# Variants of a minibinder against CoaBC

The target is coenzyme A biosynthesis bifunctional protein CoaBC from Actinomycetes.

Target sequence: MSYDYILHVSDVARWPAALSNLGNLTQLGLAHGIVVIVNGTGVYALQGANDWTAQMEAAARAGVDFFACARSLANHEFVDGTLPEWLGQVPAAIPAIREWTKDGATYIKP

Starting binder sequence: PSKGMSREEILEYVREDARKQLREYSKLMESPEDYEQVIVGFVLEFKDLPKEDLRAVAEVALEEVNAFLASLGEPPLPESVLDEIEAFFAALN

This is the structural model for those sequences.
């Protein structure tokens, strides 16, 4: 599986910009080539149901893949079983990004 | 992954590849936990090694991360980081 674009959210404060970018890209019909990878404090937006997760869910339904860094979830003491069903996990974000860029994806940090 | 490589060959690979990863991807790393993910990646890559060899892999990767951080004028990762990573992988099984 290769992606066209990686949107990397490592800071919770950057979610508004990231969601704006996702909205624009999905409106352009580009969702199926996008992966969103979340680590660091970016994982705080994934707790519970909120306006941000509703936008993420809409993007996921449009075909965007979402992954959280399992190491970051552990570092920030996430409670198991509260994460959205559309959210995948990778063991570590930076190695995953490395593999995706080696496969041709363009890295974007919103 | 280790079948055709000696312990020293694995550790040399880890050292060289960690340097390359840090040089090429450090712009993505904004906090200490981003840098620890370099170590997590190598532990995952070599997860089939005996625990003592896997610990050695993690130690070499940490040496390279801390050397890179020092070159930026940044403090090293917390001394507990390898124990935390080891506990993380133990909890996955």
């Amino acid at each position: 599986m290769s992606y066209d674009y990686i949107l990397h959210v490592s800071d919770v404060a950057r979610w508004p910009a990231a969601l704006s970018n996702l909205g624009n890209l999905t409106q352009l019909g580009l969702a199926h080539g996008i992966v969103v990878i979340v680590n660091g404090t970016g994982v705080y937006a994934l707790q519970g149901a909120n306006d941000w997760t509703a936008q993420m869910e809409a993007a996921a339904r449009a075909g965007v893949d979402f992954f959280a860094c399992a190491r970051s979830l552990a570092n920030h003491e996430f409670v198991d079983g509260t994460l959205p069903e559309w959210l995948g996990q990778v063991p570590a974000a930076i190695p995953a990004i490395r593999e995706w860029t080696k496969d041709g994806a363009t890295y974007i940090k919103p | 992954p280790s079948k055709g490589m000696s312990r020293e060959e694995i550790l040399e690979y880890v050292r060289e590849d960690a340097r390359k990863q840090l040089r090429e991807y450090s712009k993505l790393m904004e906090s200490p936990e981003d840098y620890e993910q370099v170590i997590v990646g190598f532990v995952l890559e070599f997860k089939d090694l005996p625990k003592e060899d896997l610990r050695a892999v993690a130690e070499v990767a940490l040496e390279e991360v801390n050397a890179f951080l020092a070159s930026l004028g940044e403090p090293p990762l917390p001394e507990s980081v390898l124990d935390e990573i080891e506990a993380f992988f133990a909890a996955l099984n």

All structures here are computed, so every effect on binding is a prediction rather than a measurement.

## Trial 1: phenylalanine 88 to glutamate

This edit in the binder's fourth helix lowers predicted affinity. Phe88 rests against target Ala70, Arg71 and Ala74, whereas the glutamate variant has no reliable bound arrangement. Despite the nearby arginine, a carboxylate is probably a poor substitute for a ring covering nonpolar surface.

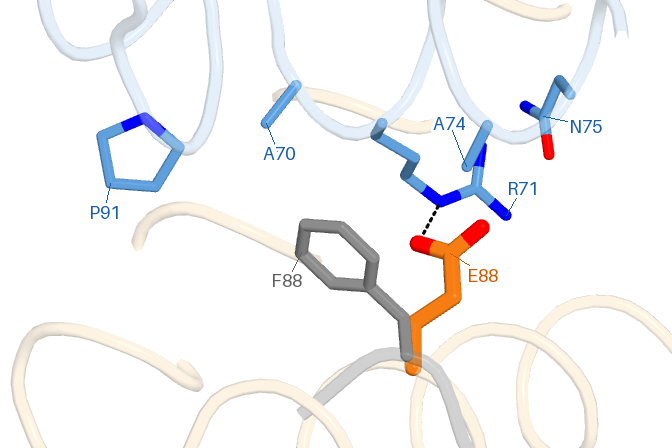
Phenylalanine 88 (gray) to glutamate (orange), with target Ala70, Arg71 and Ala74 (blue). Dashes in these pictures mark polar contacts in a single prediction; the discussion ignores those that don't recur across predictions.

## Trial 2: glutamate 33 to aspartate, leucine 44 to phenylalanine, glutamate 84 to leucine

The combination is computed to be unfavorable. In the starting binder, Glu33 hydrogen-bonds to target Ser72 and His76, Leu44 lies against target Pro91, and Glu84 forms a salt bridge with target Arg71. The variant cannot be placed confidently; shorter reach, added bulk or lost charge could each contribute.

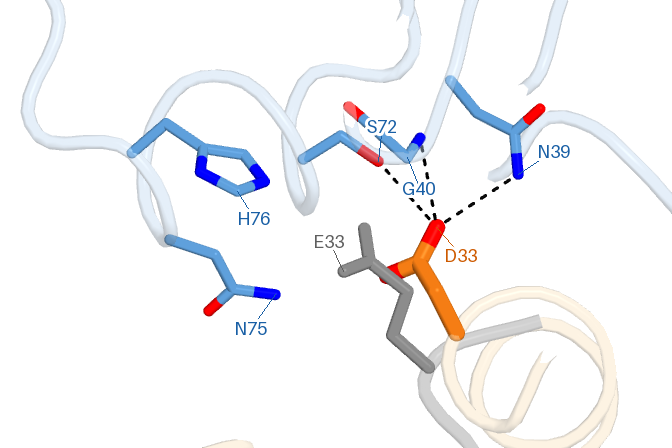
Glutamate 33 to aspartate, near target Ser72 and His76.

## Trial 3: glutamine 37 to glutamate, phenylalanine 42 to tyrosine

These second-helix edits bring a large predicted gain, and both are carried forward. Like the glutamine, Glu37 fits against target Ala92, Ala93 and Ile94 and hydrogen-bonds to the backbone of the latter two. It adds a hydrogen bond to target Asn39 and contact with Cys69. Binder Glu33 and Asp34 also gain packing against target His76 and Ile94, respectively.

A carboxylate accepts hydrogen bonds through both oxygens, which plausibly suits this cluster of backbone and side-chain amides. Tyr42 only grazes target Arg98, where phenylalanine had no lasting contact, but the trial does not separate the two edits.

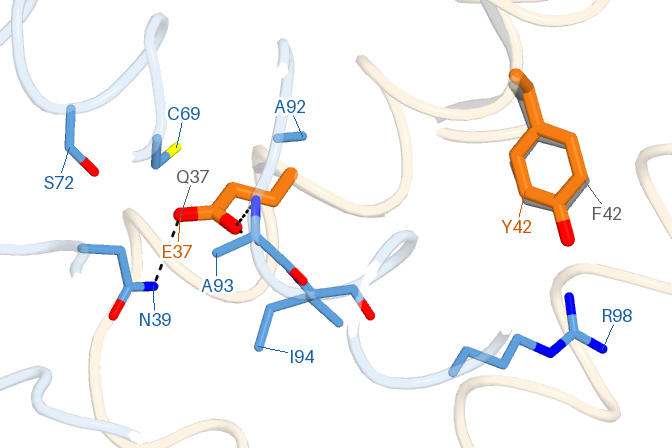
Glutamine 37 to glutamate and phenylalanine 42 to tyrosine, with target Asn39, Ala93, Ile94 and Arg98.

## Trial 4: glutamine 21 to glutamate, isoleucine 85 to glutamate

Predicted affinity is much lower than for the best design so far. In the first helix, Glu21 keeps glutamine's packing against target Arg98 and adds a salt bridge, while binder position 85, previously out of contact, pairs with target Arg71. These contacts do not explain the loss. Replacing a hydrophobic isoleucine may disturb the binder's own fold.

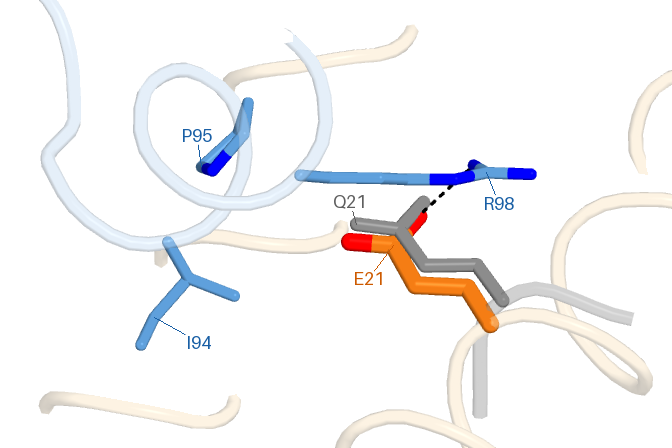
Glutamine 21 to glutamate, beside target Ile94, Pro95 and Arg98.

## Trial 5: leucine 28 to histidine, glutamate 30 to arginine, glutamate 36 to glutamine

The predicted effect is strongly negative, and no dependable complex emerges. Binder Leu28 ordinarily touches target Ile97 and Tyr107, while binder Glu30 and Glu36 pair with target Lys109 and Arg71. Making the first residue polar, reversing the second's charge and neutralizing the third may undermine all three interactions.

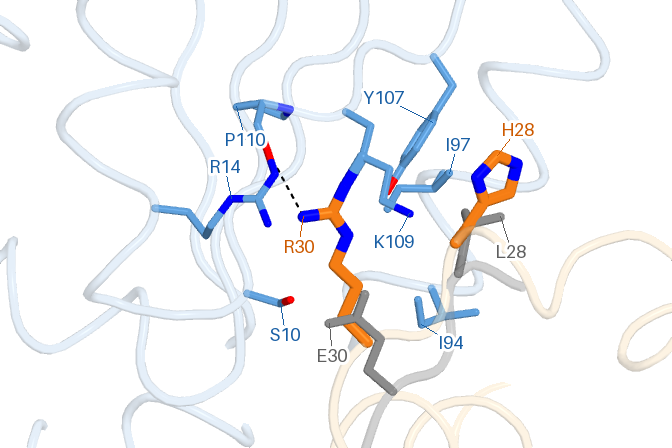
Leucine 28 to histidine and glutamate 30 to arginine, near target Ile97, Tyr107 and Lys109.

## Trial 6: glutamine 21 to aspartate, glutamate 37 to threonine, valine 38 to lysine

Predicted binding is greatly reduced, and the binder's placement becomes uncertain. Threonine is probably too short to reproduce Glu37's hydrogen bonds. The other edits shorten a side chain that touches target Arg98 and put a charge where valine had no stable target contact.

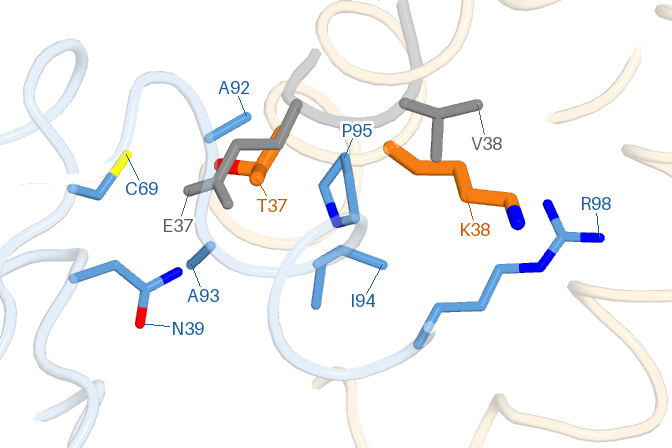
Glutamate 37 to threonine and valine 38 to lysine, with target Asn39, Ile94 and Arg98.

## Trial 7: glutamate 33 to arginine, glutamate 37 to glutamine

This pair produces a large predicted loss, with no trustworthy bound model. Both edits remove acids from the second helix, one bonded to target His76 and the other to target Asn39, Ala93 and Ile94. These sites may prefer carboxylates, though either edit could dominate.

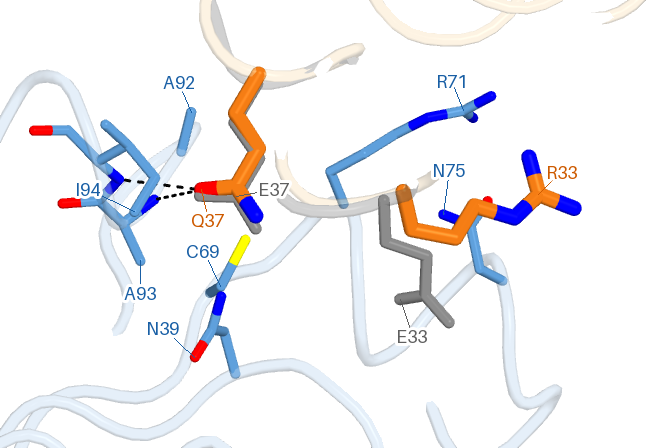
Glutamate 33 to arginine and glutamate 37 to glutamine, with target Asn39, Arg71 and Ile94.

## Trial 8: glutamine 21 to glutamate, glutamate 30 to threonine, valine 38 to tyrosine

Together these edits lower predicted affinity. Glu21 trades packing for a salt bridge with target Arg98, and Tyr38 newly reaches target Ile94 and Arg98. However, Thr30 cannot keep the loop's salt bridge to target Lys109, and binder Leu28 and Val40 lose contact with target Ile97 and Arg71. The losses apparently outweigh the additions.

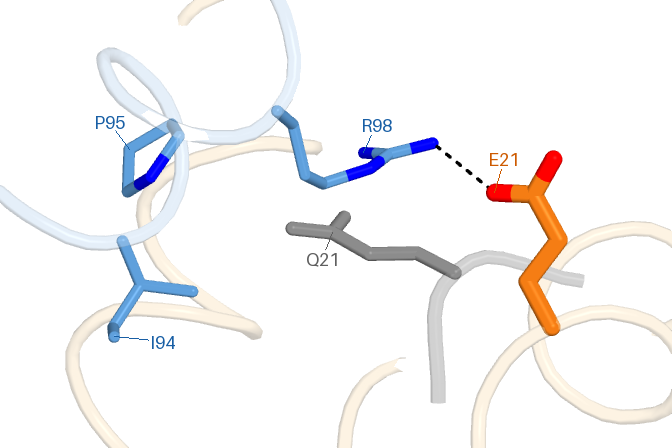
Glutamine 21 to glutamate, with target Ile94, Pro95 and Arg98.

## Trial 9: glutamate 37 to arginine, glutamate 84 to alanine, phenylalanine 88 to leucine

This set is computed to be highly unfavorable, leaving the binding geometry unresolved. Arginine brings bulk and positive charge to a site that seems to need hydrogen-bond acceptors. Alanine cannot form a salt bridge with target Arg71, and leucine offers target Ala70 and Ala74 less surface than phenylalanine does.

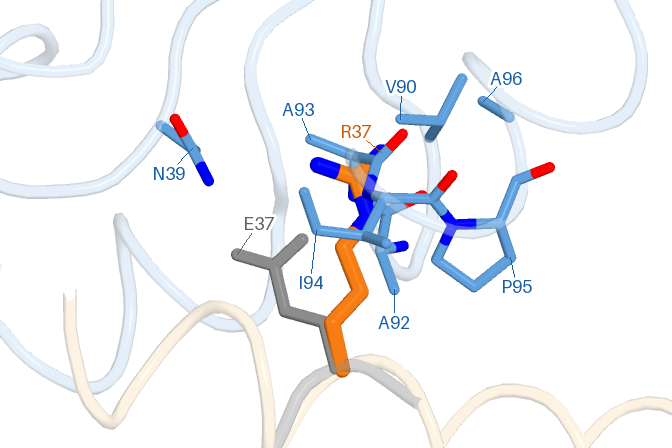
Glutamate 37 to arginine, overlaid on the earlier design's pose, near target Asn39, Ala93 and Ile94.

## Trial 10: glutamine 21 to serine, leucine 28 to tyrosine, valine 38 to tyrosine

Predicted binding is reduced. Ser21 replaces packing with a hydrogen bond to target Arg98, Tyr28 keeps leucine's partners, and Tyr38 meets target Ile94. Elsewhere, hydrogen bonds to target Ser72 appear, but binder Tyr25 loses its bond to target Thr101, and packing against target His76 and Arg71 thins. The two added rings may shift the helices.

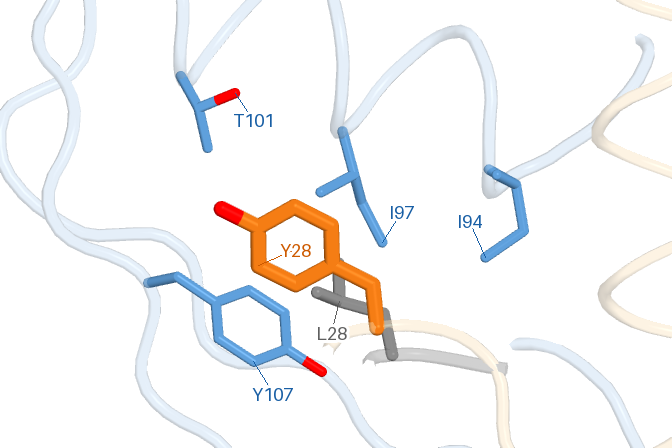
Leucine 28 to tyrosine, near target Ile97, Thr101 and Tyr107.

## Trial 11: glutamate 84 to glutamine

Predicted binding is essentially unchanged, and the edit is not kept. The salt bridge to target Arg71 becomes a hydrogen bond. Charge at this fourth-helix position seems dispensable, perhaps because binder Glu36 already pairs with that arginine.

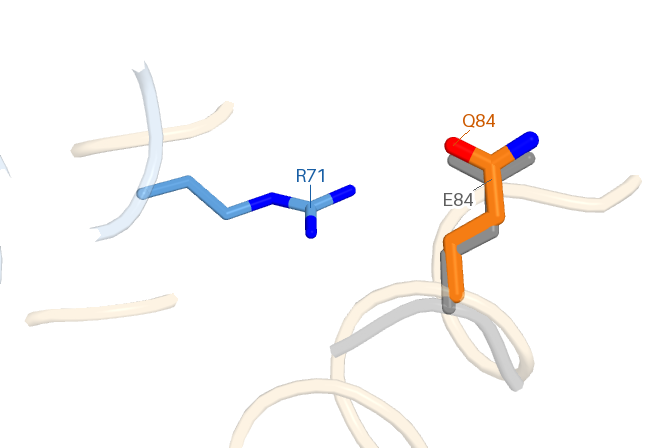
Glutamate 84 to glutamine, beside target Arg71.

## Trial 12: leucine 28 to isoleucine, glutamate 30 to leucine, proline 50 to aspartate

The result is a predicted loss. Ile28 touches target Tyr107 but not Ile97, and Leu30 gives up the salt bridge to target Lys109 with nothing in return. Binder loop position 50 makes no steady target contact in either form. Either missing interaction could be responsible.

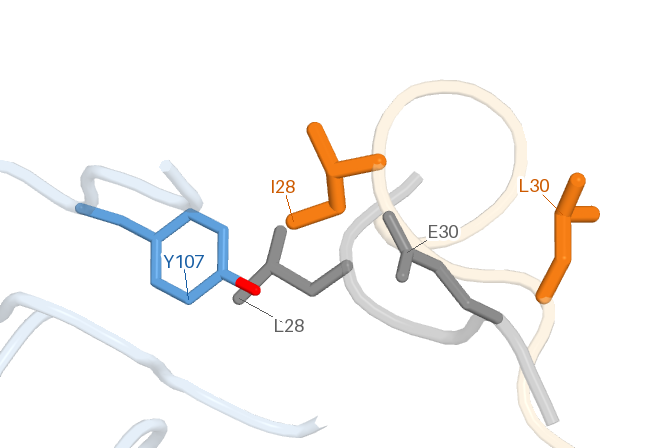
Leucine 28 to isoleucine and glutamate 30 to leucine, with target Tyr107 and the old binder overlaid on the new pose.

## Trial 13: lysine 20 to glutamate, glutamate 37 to glutamine, proline 76 to leucine

Predicted affinity is far lower. Gln37 keeps the backbone hydrogen bonds but loses the one to target Asn39, and binder Asp34 loses its packing against target Ile94. Binder Glu20 merely brushes target Arg98, and binder position 76 stays off the interface. Because Tyr42 is still present, this supports, without proving, Glu37 as the source of the gain in trial 3.

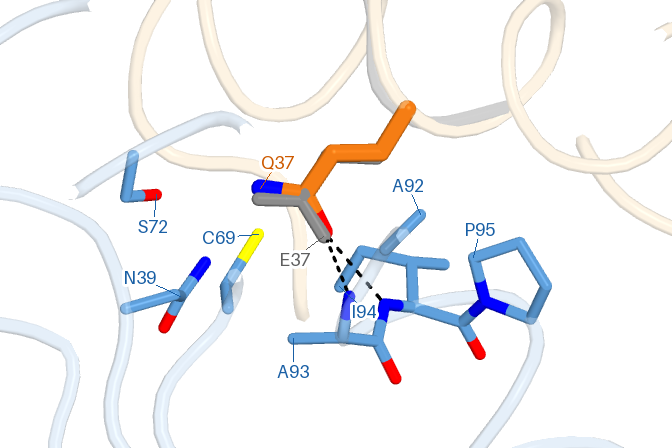
Glutamate 37 to glutamine, with target Asn39, Cys69, Ala93 and Ile94.

## Trial 14: glutamate 33 to leucine, glutamate 36 to tyrosine

These second-helix edits have a strongly negative predicted effect, and the variant finds no reliable position on the target. Leucine cannot hydrogen-bond to target His76, nor can tyrosine supply a countercharge for target Arg71. This polar patch appears ill suited to more hydrophobic partners.

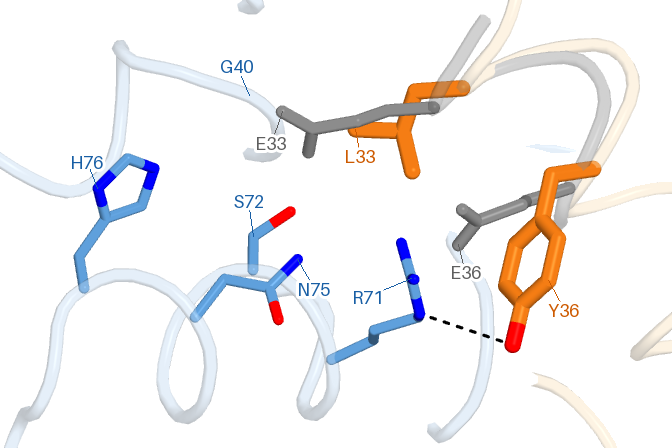
Glutamate 33 to leucine and glutamate 36 to tyrosine, near target Arg71, Ser72 and His76.

## Trial 15: tyrosine 25 to histidine, leucine 28 to lysine, glutamate 36 to aspartate

A large predicted loss follows. Whereas Tyr25 lies along target Arg98 and hydrogen-bonds to Thr101, His25 scarcely reaches the threonine. Lys28 retains target Tyr107 but loses Ile97, and binder Met29 parts from target Ile94. Since Asp36 preserves the salt bridge to target Arg71, weaker packing around the first helix is the likelier cause.

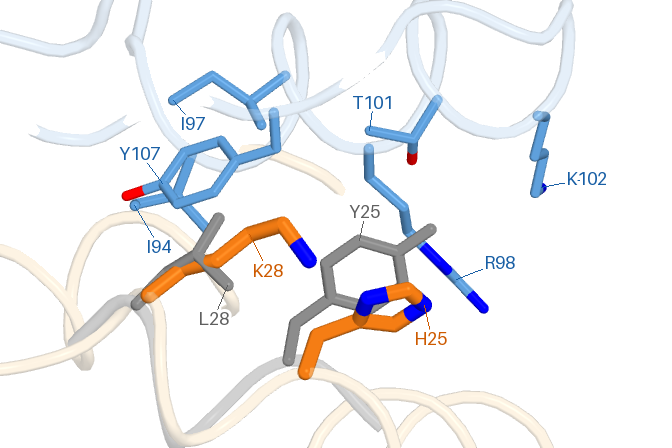
Tyrosine 25 to histidine and leucine 28 to lysine, with target Ile97, Arg98, Thr101 and Tyr107.

## Trial 16: tyrosine 25 to phenylalanine, leucine 28 to tyrosine, aspartate 34 to glutamate

The edits are computed to be unfavorable. Phe25 still contacts target Arg98 but lacks the hydroxyl that bonds to Thr101. Tyr28 loses target Ile97 while gaining a backbone hydrogen bond with Lys109, and Glu34 adds a bond to target His8. Binder Glu30 also comes close to target Asp11, so repulsion may compound the lost contacts.

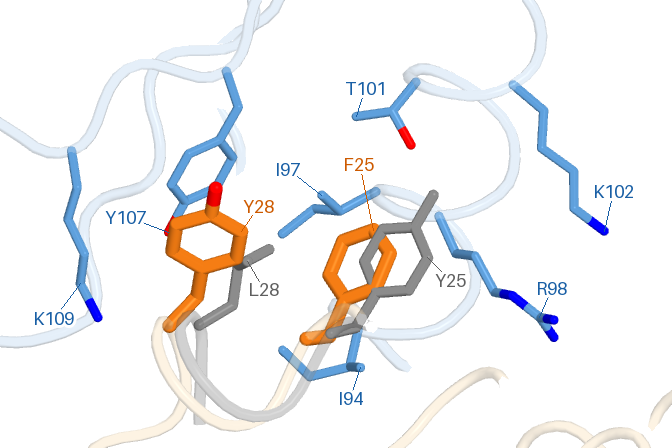
Tyrosine 25 to phenylalanine and leucine 28 to tyrosine, with target Ile97, Thr101, Tyr107 and Lys109.

## Trial 17: leucine 28 to isoleucine

Predicted binding is improved, and the edit is carried forward. At the end of the first helix, Ile28 keeps target Ile97 and Tyr107 and adds Ile94. Branching closer to the backbone seems to fit this hydrophobic patch better. The loss in trial 12 therefore probably arises from the accompanying edits, most plausibly the removal of binder Glu30.

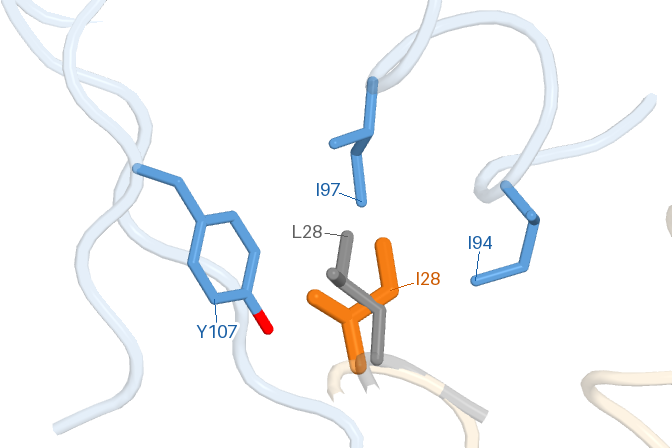
Leucine 28 to isoleucine, with target Ile94, Ile97 and Tyr107.

## Trial 18: proline 1 to methionine, glutamine 21 to phenylalanine, proline 76 to glutamate

Predicted affinity is higher than for the best design so far, and all three edits are kept. Gln21 touches only target Arg98, while Phe21 also covers Ile94 and Pro95, nonpolar surfaces suited to an aromatic ring. Binder loop positions 1 and 76 have no lasting target contact before or after, so Phe21 is a plausible explanation, though it is not tested alone.

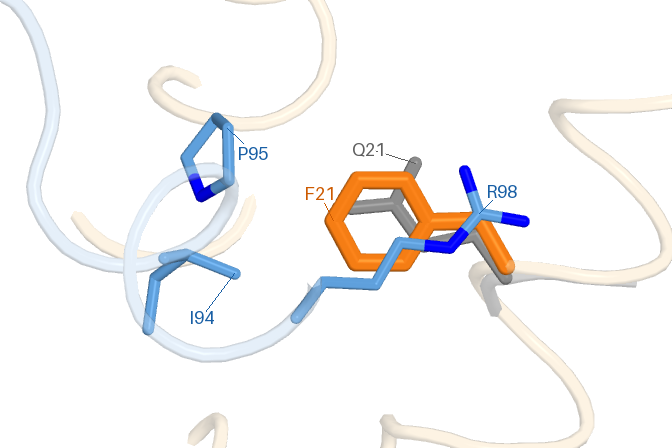
Glutamine 21 to phenylalanine, with target Ile94, Pro95 and Arg98.

## What the target wants from a binder

The best design overall is that of trial 18, with predicted affinity far above the starting binder's. It carries Met1, Phe21, Ile28, Glu37, Tyr42 and Glu76.

Final binder sequence: MSKGMSREEILEYVREDARKFLREYSKIMESPEDYEEVIVGYVLEFKDLPKEDLRAVAEVALEEVNAFLASLGEPELPESVLDEIEAFFAALN

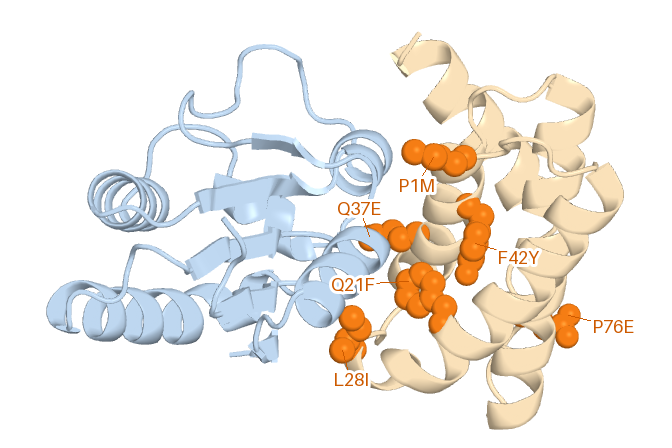
The final complex, with the target pale blue, the binder pale orange and side chains that differ from the start as orange spheres.

The predictions favor an acidic second helix centered on Glu37, which bonds to target Asn39 and the backbone of Ala93 and Ile94. Around it, binder Glu33, Asp34 and Glu36 engage target His76, Asn39 and Arg71, and Glu30 in the preceding loop pairs with target Lys109. Binder position 84 accepts either glutamate or glutamine.

They also favor nonpolar packing on both flanks. Binder Phe21 and Ile28 cover the patch around target Ile94, binder Tyr25 offers a ring to target Arg98 and a hydroxyl to Thr101, and binder Phe88 covers target Ala70 and Ala74.

Predicted losses accompany removing the acids at binder positions 30, 33 or 37, placing charge at 21, 28, 85 or 88, and introducing tyrosine at 28 or 38, although most of these edits are seen only in combination. An extra salt bridge is no assurance of a predicted gain.